User: A tryptophan on one of the target's strands stands out at this site, among loops and helical residues. The target is an Activator of Hsp90 ATPase homologue 1/2-like C-terminal domain-containing protein from Actinomycetes, and the binder is a nanobody.

Target sequence: MAGQLRVHEDGRFAVRFERRLTHPAAKVWRALTETGLLREWFVDILDYDRSRLDFTPGAALRFAAEGMPDGEGTVVRCDPPRLLEYTWDGETLRWELHPDGAGCLLVFTNIVGDEDTAVAVKAGWAAGLDRLEDVLAADR

Starting nanobody: EVQLVESGGGLVQAGESLRLSCAASGSDDEFQLMGWYRQPPGKQREGVAAILIIAIRQYAESVKGRFAISKANAKNTVYLQMNSLRPEDTAVYYCKVYVGKVNYWGQGTQVTVSS

Predicted complex (target, then binder):
């Protein structure tokens, strides 16, 4: 599913993805927040042993990758199992889970600083969300 | 097999600018990372700048505010704009891409900054 681009209220650009999942919000929430699950689908080049992905409100995040300076972020909001929002350097990632029968609707929004970046992230996040669905299907 | 074509190096005076480019071909998969590394004379290779598939840009502290990495949307081409160059920036600059769980490296391009 390709992302939908729109201008965000602060002049940045938002790319929005929606996925109707057959998994309960609580299960999906674990895949969004537990480092052990994130390493199976999230951003492939991260060193999950050196990264700090503890999603406590206000917490500092560290996005480590081999041979690169660490990326930094902050948890803006974490309302389990419905809303996770955090920054990664100059970008914002927002994950929403809306219960929908036995499953949920996942809404992911990536807010970036320019239109070229917004166009560039569409395919990458579409592929990332496909990997998320694979992890959810494999999880017992 | 991935092929990388680097260009844009050269000899410049301190304070001047250069733009490096690296065109990648030979993969149908999307690149998870495209980036620039450099090897100064007599030193180990070090990371300079990278752009991830999710468009996040990361920079070495020594180049923040002077260098900018960007990517052409449909061309699998990554650029490094190098402004306010210093003699300390003298190095062989290597393009790197990560795709299919493999790192691929370019042949390198020399950047020399004279005082």
């Amino acid at each position: 599913m390709a992302g939908q681009l729109r201008v965000h209220e602060d002049g940045r650009f938002a790319v929005r993805f929606e996925r109707r999942l057959t998994h309960p919000a609580a299960k999906v929430w674990r895949a969004l927040t537990e480092t052990g699950l994130l390493r199976e689908w999230f951003v492939d080049i991260l060193d999950y042993d050196r990264s700090r992905l503890d999603f406590t409100p206000g917490a500092a995040l560290r996005f480590a990758a081999e041979g690169m300076p660490d990326g930094e972020g902050t948890v803006v909001r974490c309302d389990p199992p419905r809303l996770l929002e955090y920054t990664w350097d100059g970008e914002t990632l927002r994950w929403e889970l809306h219960p929908d029968g036995a499953g949920c609707l996942l809404v992911f929004t990536n807010i970036v600083g320019d239109e070229d970046t917004a166009v560039a992230v569409k395919a990458g996040w579409a592929a990332g969300l496909d990997r998320l669905e694979d992890v959810l299907a494999a999880d017992r | 097999e991935v092929q990388l074509v680097e260009s844009g190096g050269g000899l410049v005076q301190a304070g001047e600018s250069l733009r490096l480019s690296c065109a990648a071909s030979g993969s149908d998969d999307e690149f998870q990372l495209m980036g620039w590394y450099r090897q100064p004379p007599g030193k180990q290779r070090e990371g300079v700048a990278a752009i991830l598939i999710i468009a996040i840009r990361q920079y070495a502290e020594s180049v923040k505010g002077r260098f900018a990495i960007s990517k052409a949307n449909a061309k699998n081409t990554v650029y490094l704009q190098m402004n306010s160059l210093r003699p300390e920036d003298t190095a062989v600059y290597y393009c790197k891409v990560y795709v299919g769980k493999v790192n691929y490296w370019g042949q390198g391009t020399q950047v020399t900054v004279s005082s």

How do I read the trials?

Model: Structures are predicted, and each verdict on binding comes from scoring those models, not from measurement. Each trial makes replacements in the nanobody and is compared with the parent sequence, the best design so far. Numbering is sequential along each chain, not by an antibody scheme. The tryptophan is the target's W88.

User: What happens with Q58N and Y98R? Q58 in CDR2 grazes the target around M68 and W88, and Y98 in CDR3 rests on its I45.

Model: The pair is predicted to impair binding. No reliable pose emerges, so new contacts are unknown. Arginine may be a poor partner for a hydrophobic isoleucine, but either replacement could be responsible.

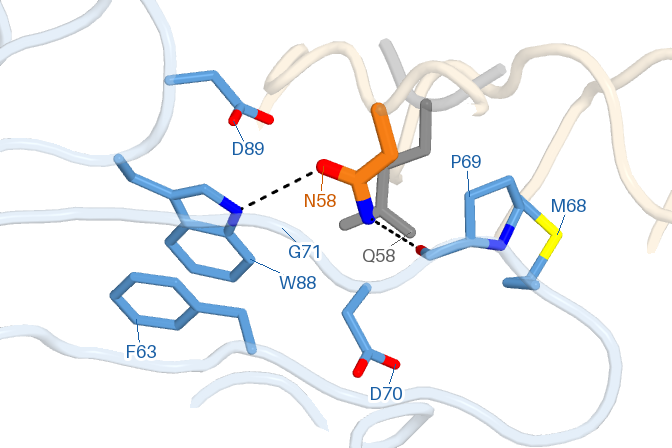
Q58N near the target's M68, P69 and W88, with the old side chain gray, the new one orange and target residues blue. These views use one predicted model apiece and draw its polar contacts as dashes; a bond that most other predictions lack is treated as absent in the text.

User: And E30F with R57N? E30 in CDR1 brushes the target's A123 and G124, while R57 in CDR2 makes a salt bridge to its D114 and a hydrogen bond to T117.

Model: This scores below the parent sequence, and its placement is uncertain. Neutral asparagine cannot form the salt bridge, which is one plausible cost.

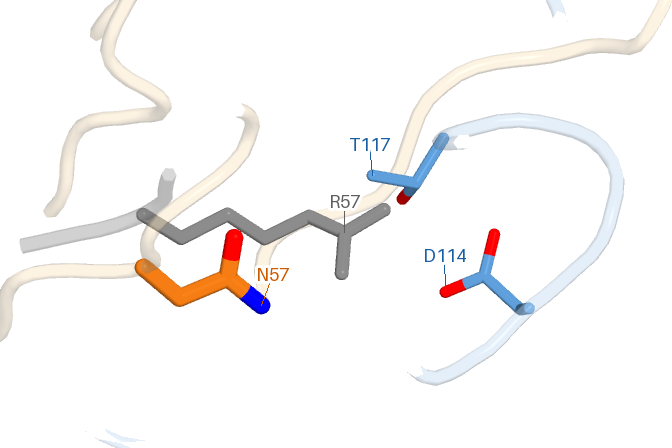
R57N beside the target's D114 and T117.

User: I56 in CDR2 lies against the target's W88 and E91. What does I56V do together with Y98N, at the I45 contact?

Model: Predicted binding is about unchanged, so the parent sequence stays. V56 keeps both partners, N98 has no lasting contact, and the nanobody's A55 loses the target's T117. The tyrosine seems dispensable here.

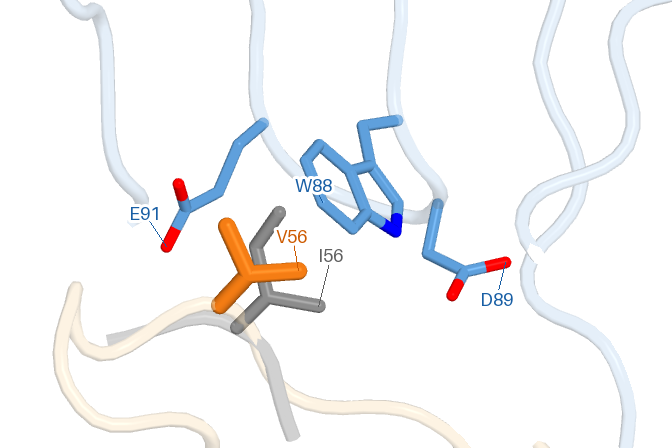
I56V with the target's W88, D89 and E91.

User: What about E30I and R57K, at the light touch on the target's G124 and the salt bridge to its D114?

Model: Together they are predicted to diminish binding, and the model cannot settle on a pose. Lysine keeps the positive charge, so charge at 57 alone does not secure this design. The two effects cannot be separated.

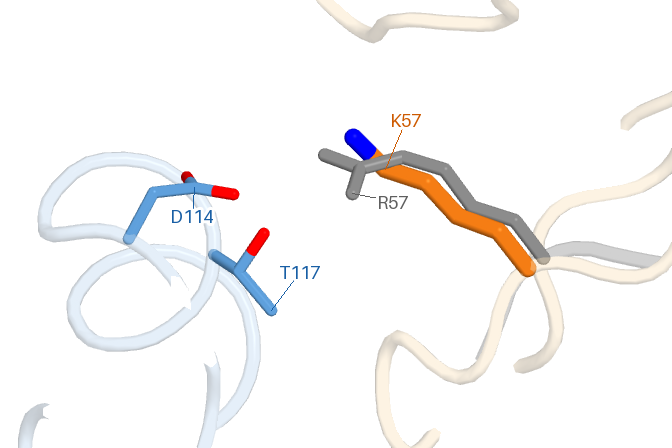
R57K near the target's D114 and T117.

User: L33 in CDR1 leans on the target's I45, and I56 on its W88 and E91. How do L33G and I56Y fare?

Model: They score below the parent sequence, with no dependable geometry. Glycine removes a hydrophobic side chain, and tyrosine may crowd a spot where valine fits.

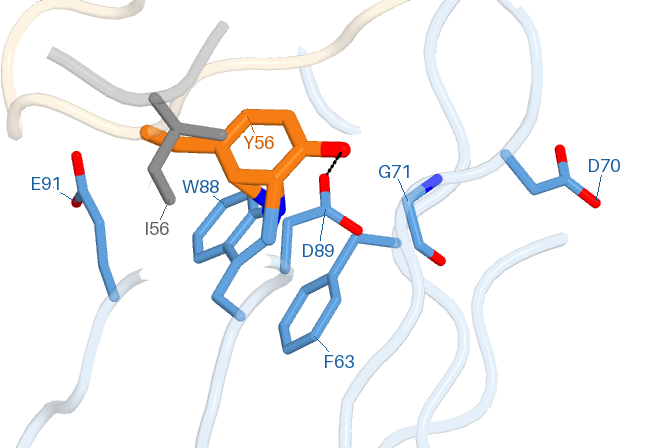
I56Y among the target's F63, W88, D89 and E91.

User: In CDR2, L52 contacts the target's I45 and W88, and A55 its T117 and V121. What of L52K with A55L?

Model: The combination is predicted to impair binding and leaves the pose unresolved. Lysine may bury a charge between hydrophobic residues, while leucine may be too large beside the helix.

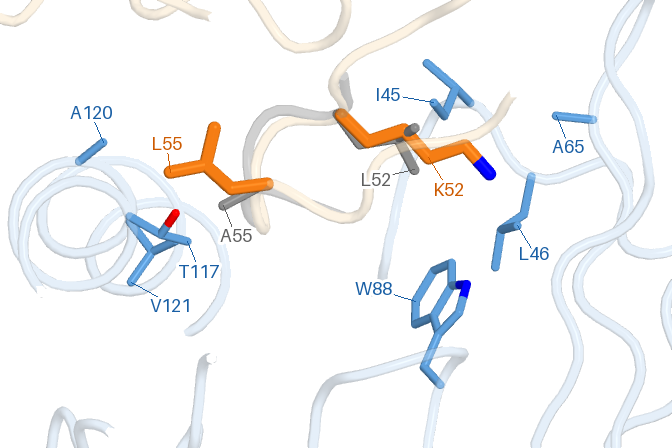
A55L and L52K with the target's I45, W88, T117 and V121.

User: Q32 in CDR1 sits against the target's D44, and Q58 skims its M68 region. Do Q32K and Q58M change anything?

Model: They score below the parent sequence. Lysine near aspartate and methionine near methionine both sound reasonable, but without a trustworthy pose the contacts offer no explanation.

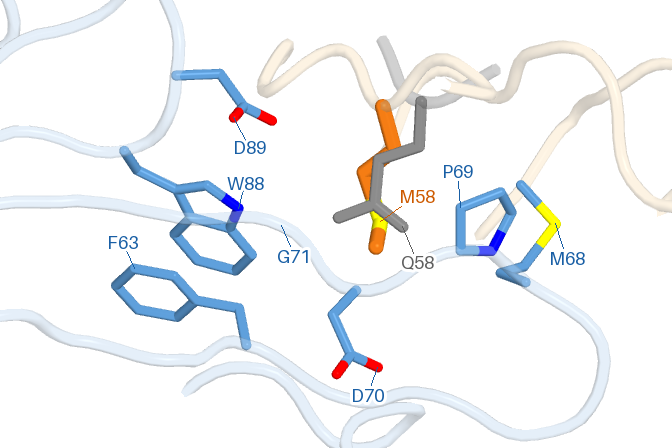
Q58M near the target's M68, P69 and W88.

User: I54 in CDR2 nestles against the target's V43, W88 and W125, and R57 pairs with its D114. What follows from I54V and R57D?

Model: These are predicted to diminish binding, and no clear complex forms in the model. Aspartate would probably repel D114, and valine offers less surface for packing.

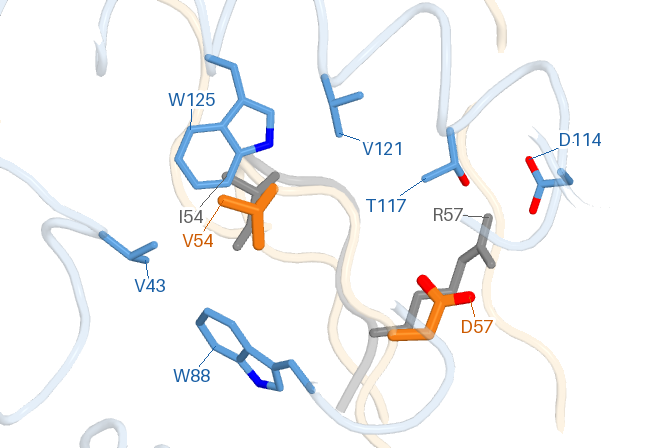
I54V and R57D with the target's V43, W88, W125, D114 and T117.

User: Suppose I54V, at that same hydrophobic patch, comes with Q32K, beside the target's D44?

Model: The design scores below the parent sequence, again without a credible pose. Each replacement has appeared in another unfavorable pair, but neither is tested alone.

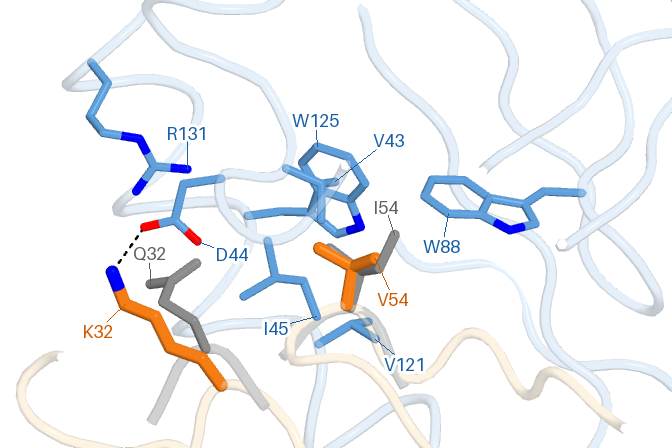
I54V and Q32K near the target's V43, D44, W88 and W125.

User: I53 in CDR2 covers the target's G124, and Y98 its I45. How about I53L with Y98N?

Model: This is predicted to impair binding, with the docking left uncertain. Since Y98N is tolerated alongside I56V, suspicion falls on leucine, whose different branching may fit the helix less well.

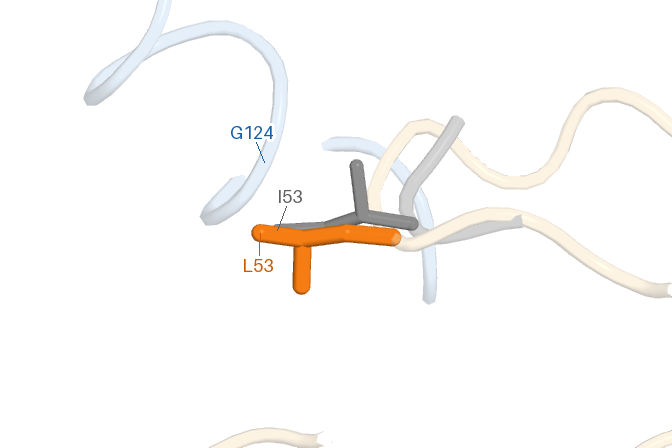
I53L beside the target's G124.

User: What about I53Y, over the target's G124, with A55G, against its T117 and V121?

Model: The pair is predicted to improve binding and becomes the parent sequence. Y53 keeps G124, reaches the target's V43, and hydrogen bonds to its R131 and F42 backbone. G55 only grazes the target. The nanobody's Q32 gains a hydrogen bond to the target's D44 backbone and Y98 also meets D44, while I54 loses V43. Tyrosine's polar reach may help, as may the room glycine leaves.

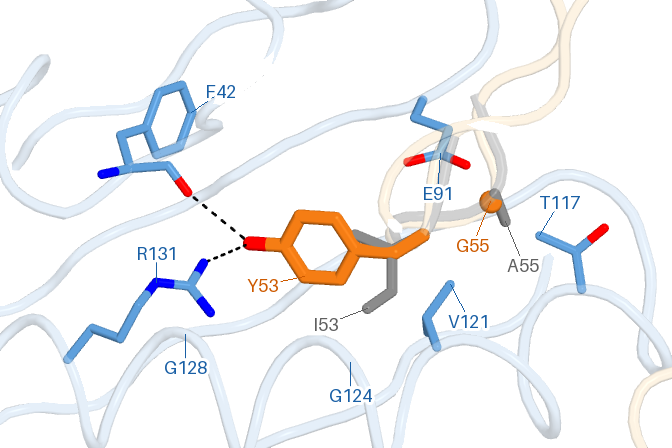
I53Y and A55G with the target's F42, T117, V121, G124 and R131.

User: R57 still engages the target's D114 and T117, and N103 in CDR3 has no consistent contact. What do R57K and N103I do?

Model: They score above the parent sequence, and both carry forward. K57 keeps the salt bridge but drops the hydrogen bond, and I103 makes no stable contact either. The contacts do not explain the gain. Given the earlier result with E30I, lysine's effect seems to depend on the accompanying sequence.

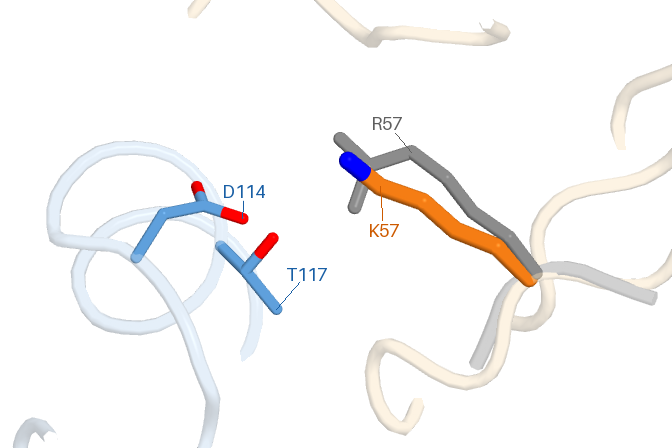
R57K with the target's D114 and T117.

User: I54 now touches the target's W88 and W125. I56 touches its W88 and E91, with a backbone hydrogen bond to E91. What about I54L and I56L?

Model: They are predicted to diminish binding sharply, leaving no convincing pose. Leucine matches isoleucine in size and hydrophobicity, so shape probably matters at one or both positions.

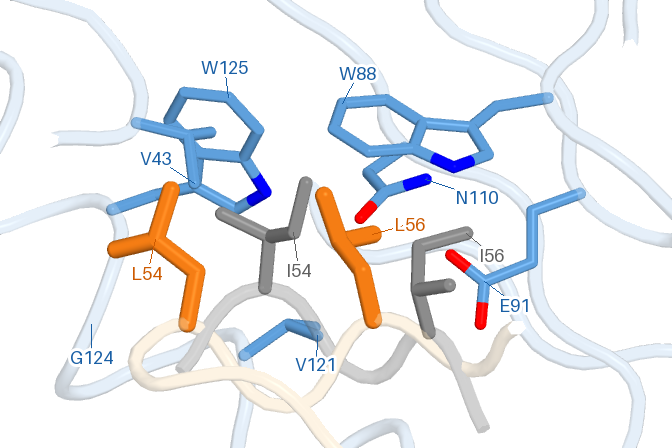
I54L and I56L near the target's W88, E91 and W125.

User: G55 lightly meets the target's E91, T117 and V121, and Y98 rests on its D44 and I45. How do G55K and Y98A turn out?

Model: They score far below the parent sequence, and the binder cannot be placed reliably. As with leucine earlier, a large side chain at 55 may not fit, though losing the tyrosine could contribute.

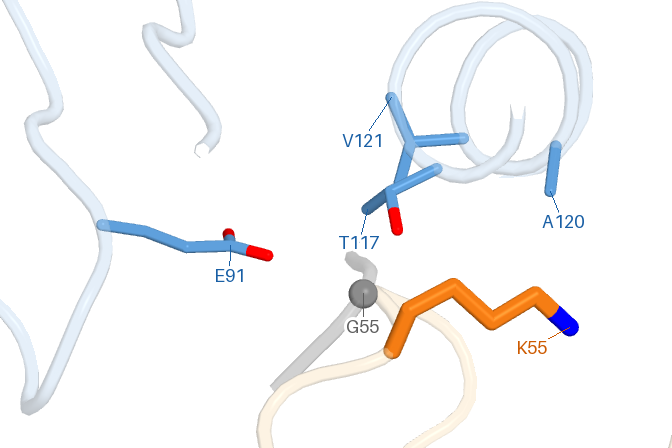
G55K beside the target's E91, T117, A120 and V121.

User: And I54R with I56P, where the isoleucines contact the target's W88, W125 and E91?

Model: These are predicted to boost binding greatly, giving a new parent sequence with a shifted pose. R54 hydrogen bonds to the backbone of the target's W41, F42 and G124, forms a salt bridge with D44, and lies along G124, W125 and G128, despite R131's like charge nearby. P56 sits on the target's W88, D89 and E91.

The nanobody's Y53 trades the target's F42 and V43 for A120, and Q32 loses its backbone bond to D44. Both K57 and framework K71 gain the target's D116, through a salt bridge and a backbone hydrogen bond respectively. Arginine's network may help, and proline may stiffen the loop in a suitable shape, but the credit belongs to the pair.

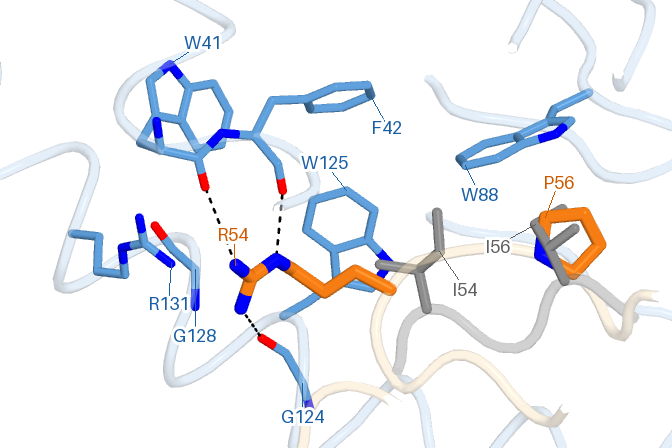
I54R and I56P with the target's W41, F42, W88, G124, W125 and R131.

User: I51 in CDR2 just reaches the target's D116 and A120, and Y53 lies on A120. What comes of I51L and Y53L?

Model: The result scores far below the parent sequence. L51 has no persistent contact, and L53 moves to the target's G124. The nanobody's E30, P56 and K71 lose their contacts with the target's A127 and D89 and the hydrogen bond to D116, respectively. These scattered losses suggest the binder sits differently, and leucine at 53 is again a suspect.

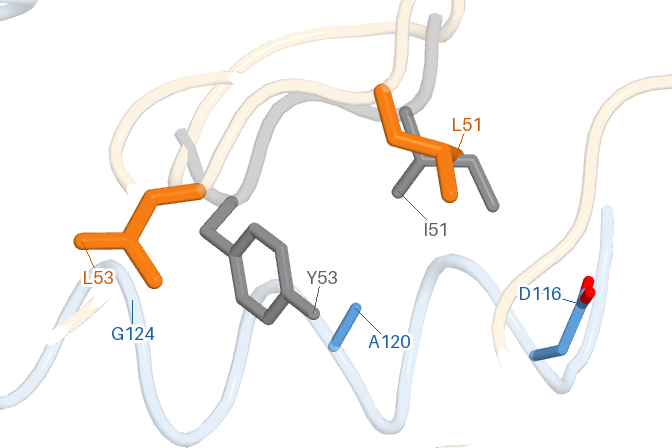
Y53L and I51L near the target's D116, A120 and G124.

User: R54 links the target's W41, F42, D44 and G124, while Y59 in CDR2 brushes its M68 and P69. What about R54N and Y59S?

Model: They score level with the parent sequence, which is kept. N54 retains the G124 backbone bond and contacts the target's V43, G124 and W125, while S59 remains peripheral. The nanobody's K101 leaves the target's R131 to pair with D44, and Y37 hydrogen bonds to the target's E66 backbone. These gains may offset the lost arginine contacts, so arginine does not appear essential.

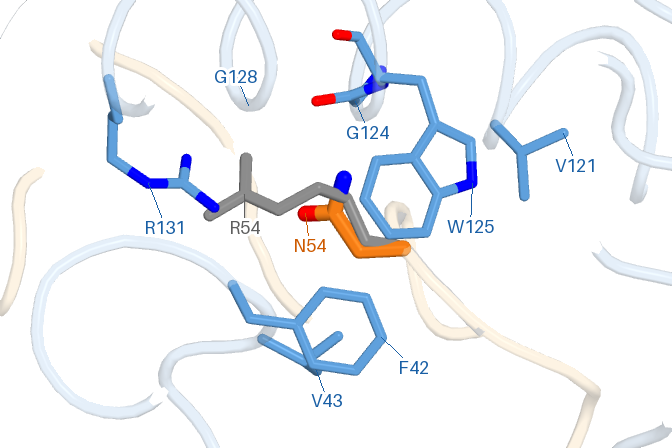
R54N among the target's V43, G124, W125 and R131.

User: Which design is best overall?

Model: The one carrying I53Y, I54R, A55G, I56P, R57K and N103I. It scores far above the start and has a confidently predicted interface.

Final nanobody: EVQLVESGGGLVQAGESLRLSCAASGSDDEFQLMGWYRQPPGKQREGVAAILYRGPKQYAESVKGRFAISKANAKNTVYLQMNSLRPEDTAVYYCKVYVGKVIYWGQGTQVTVSS

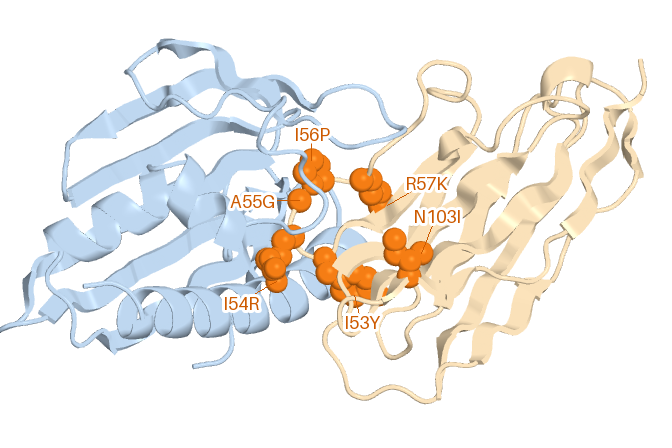
The whole final complex, with the target pale blue, the binder pale orange and side chains that differ from the start as orange spheres.

User: What does this target want from a binder?

Model: The predictions favor an interface carried by CDR2. They keep hydrophobic L52 against the target's I45 and W88, and favor tyrosine at 53 beside the helix and glycine at 55. Position 54 suits arginine or asparagine hydrogen bonding to the target's G124 backbone, alongside compact proline at 56 on W88. Position 57 suits a positive charge facing the target's D114 and D116. The nanobody's Q32 and L33 add support at the target's D44 and I45.

The predictions lean against bulk at 55, leucine at 53, leucine or tyrosine at 56, charge at 52, and a neutral or acidic residue at 57. All replacements come in pairs, so these preferences remain inferences.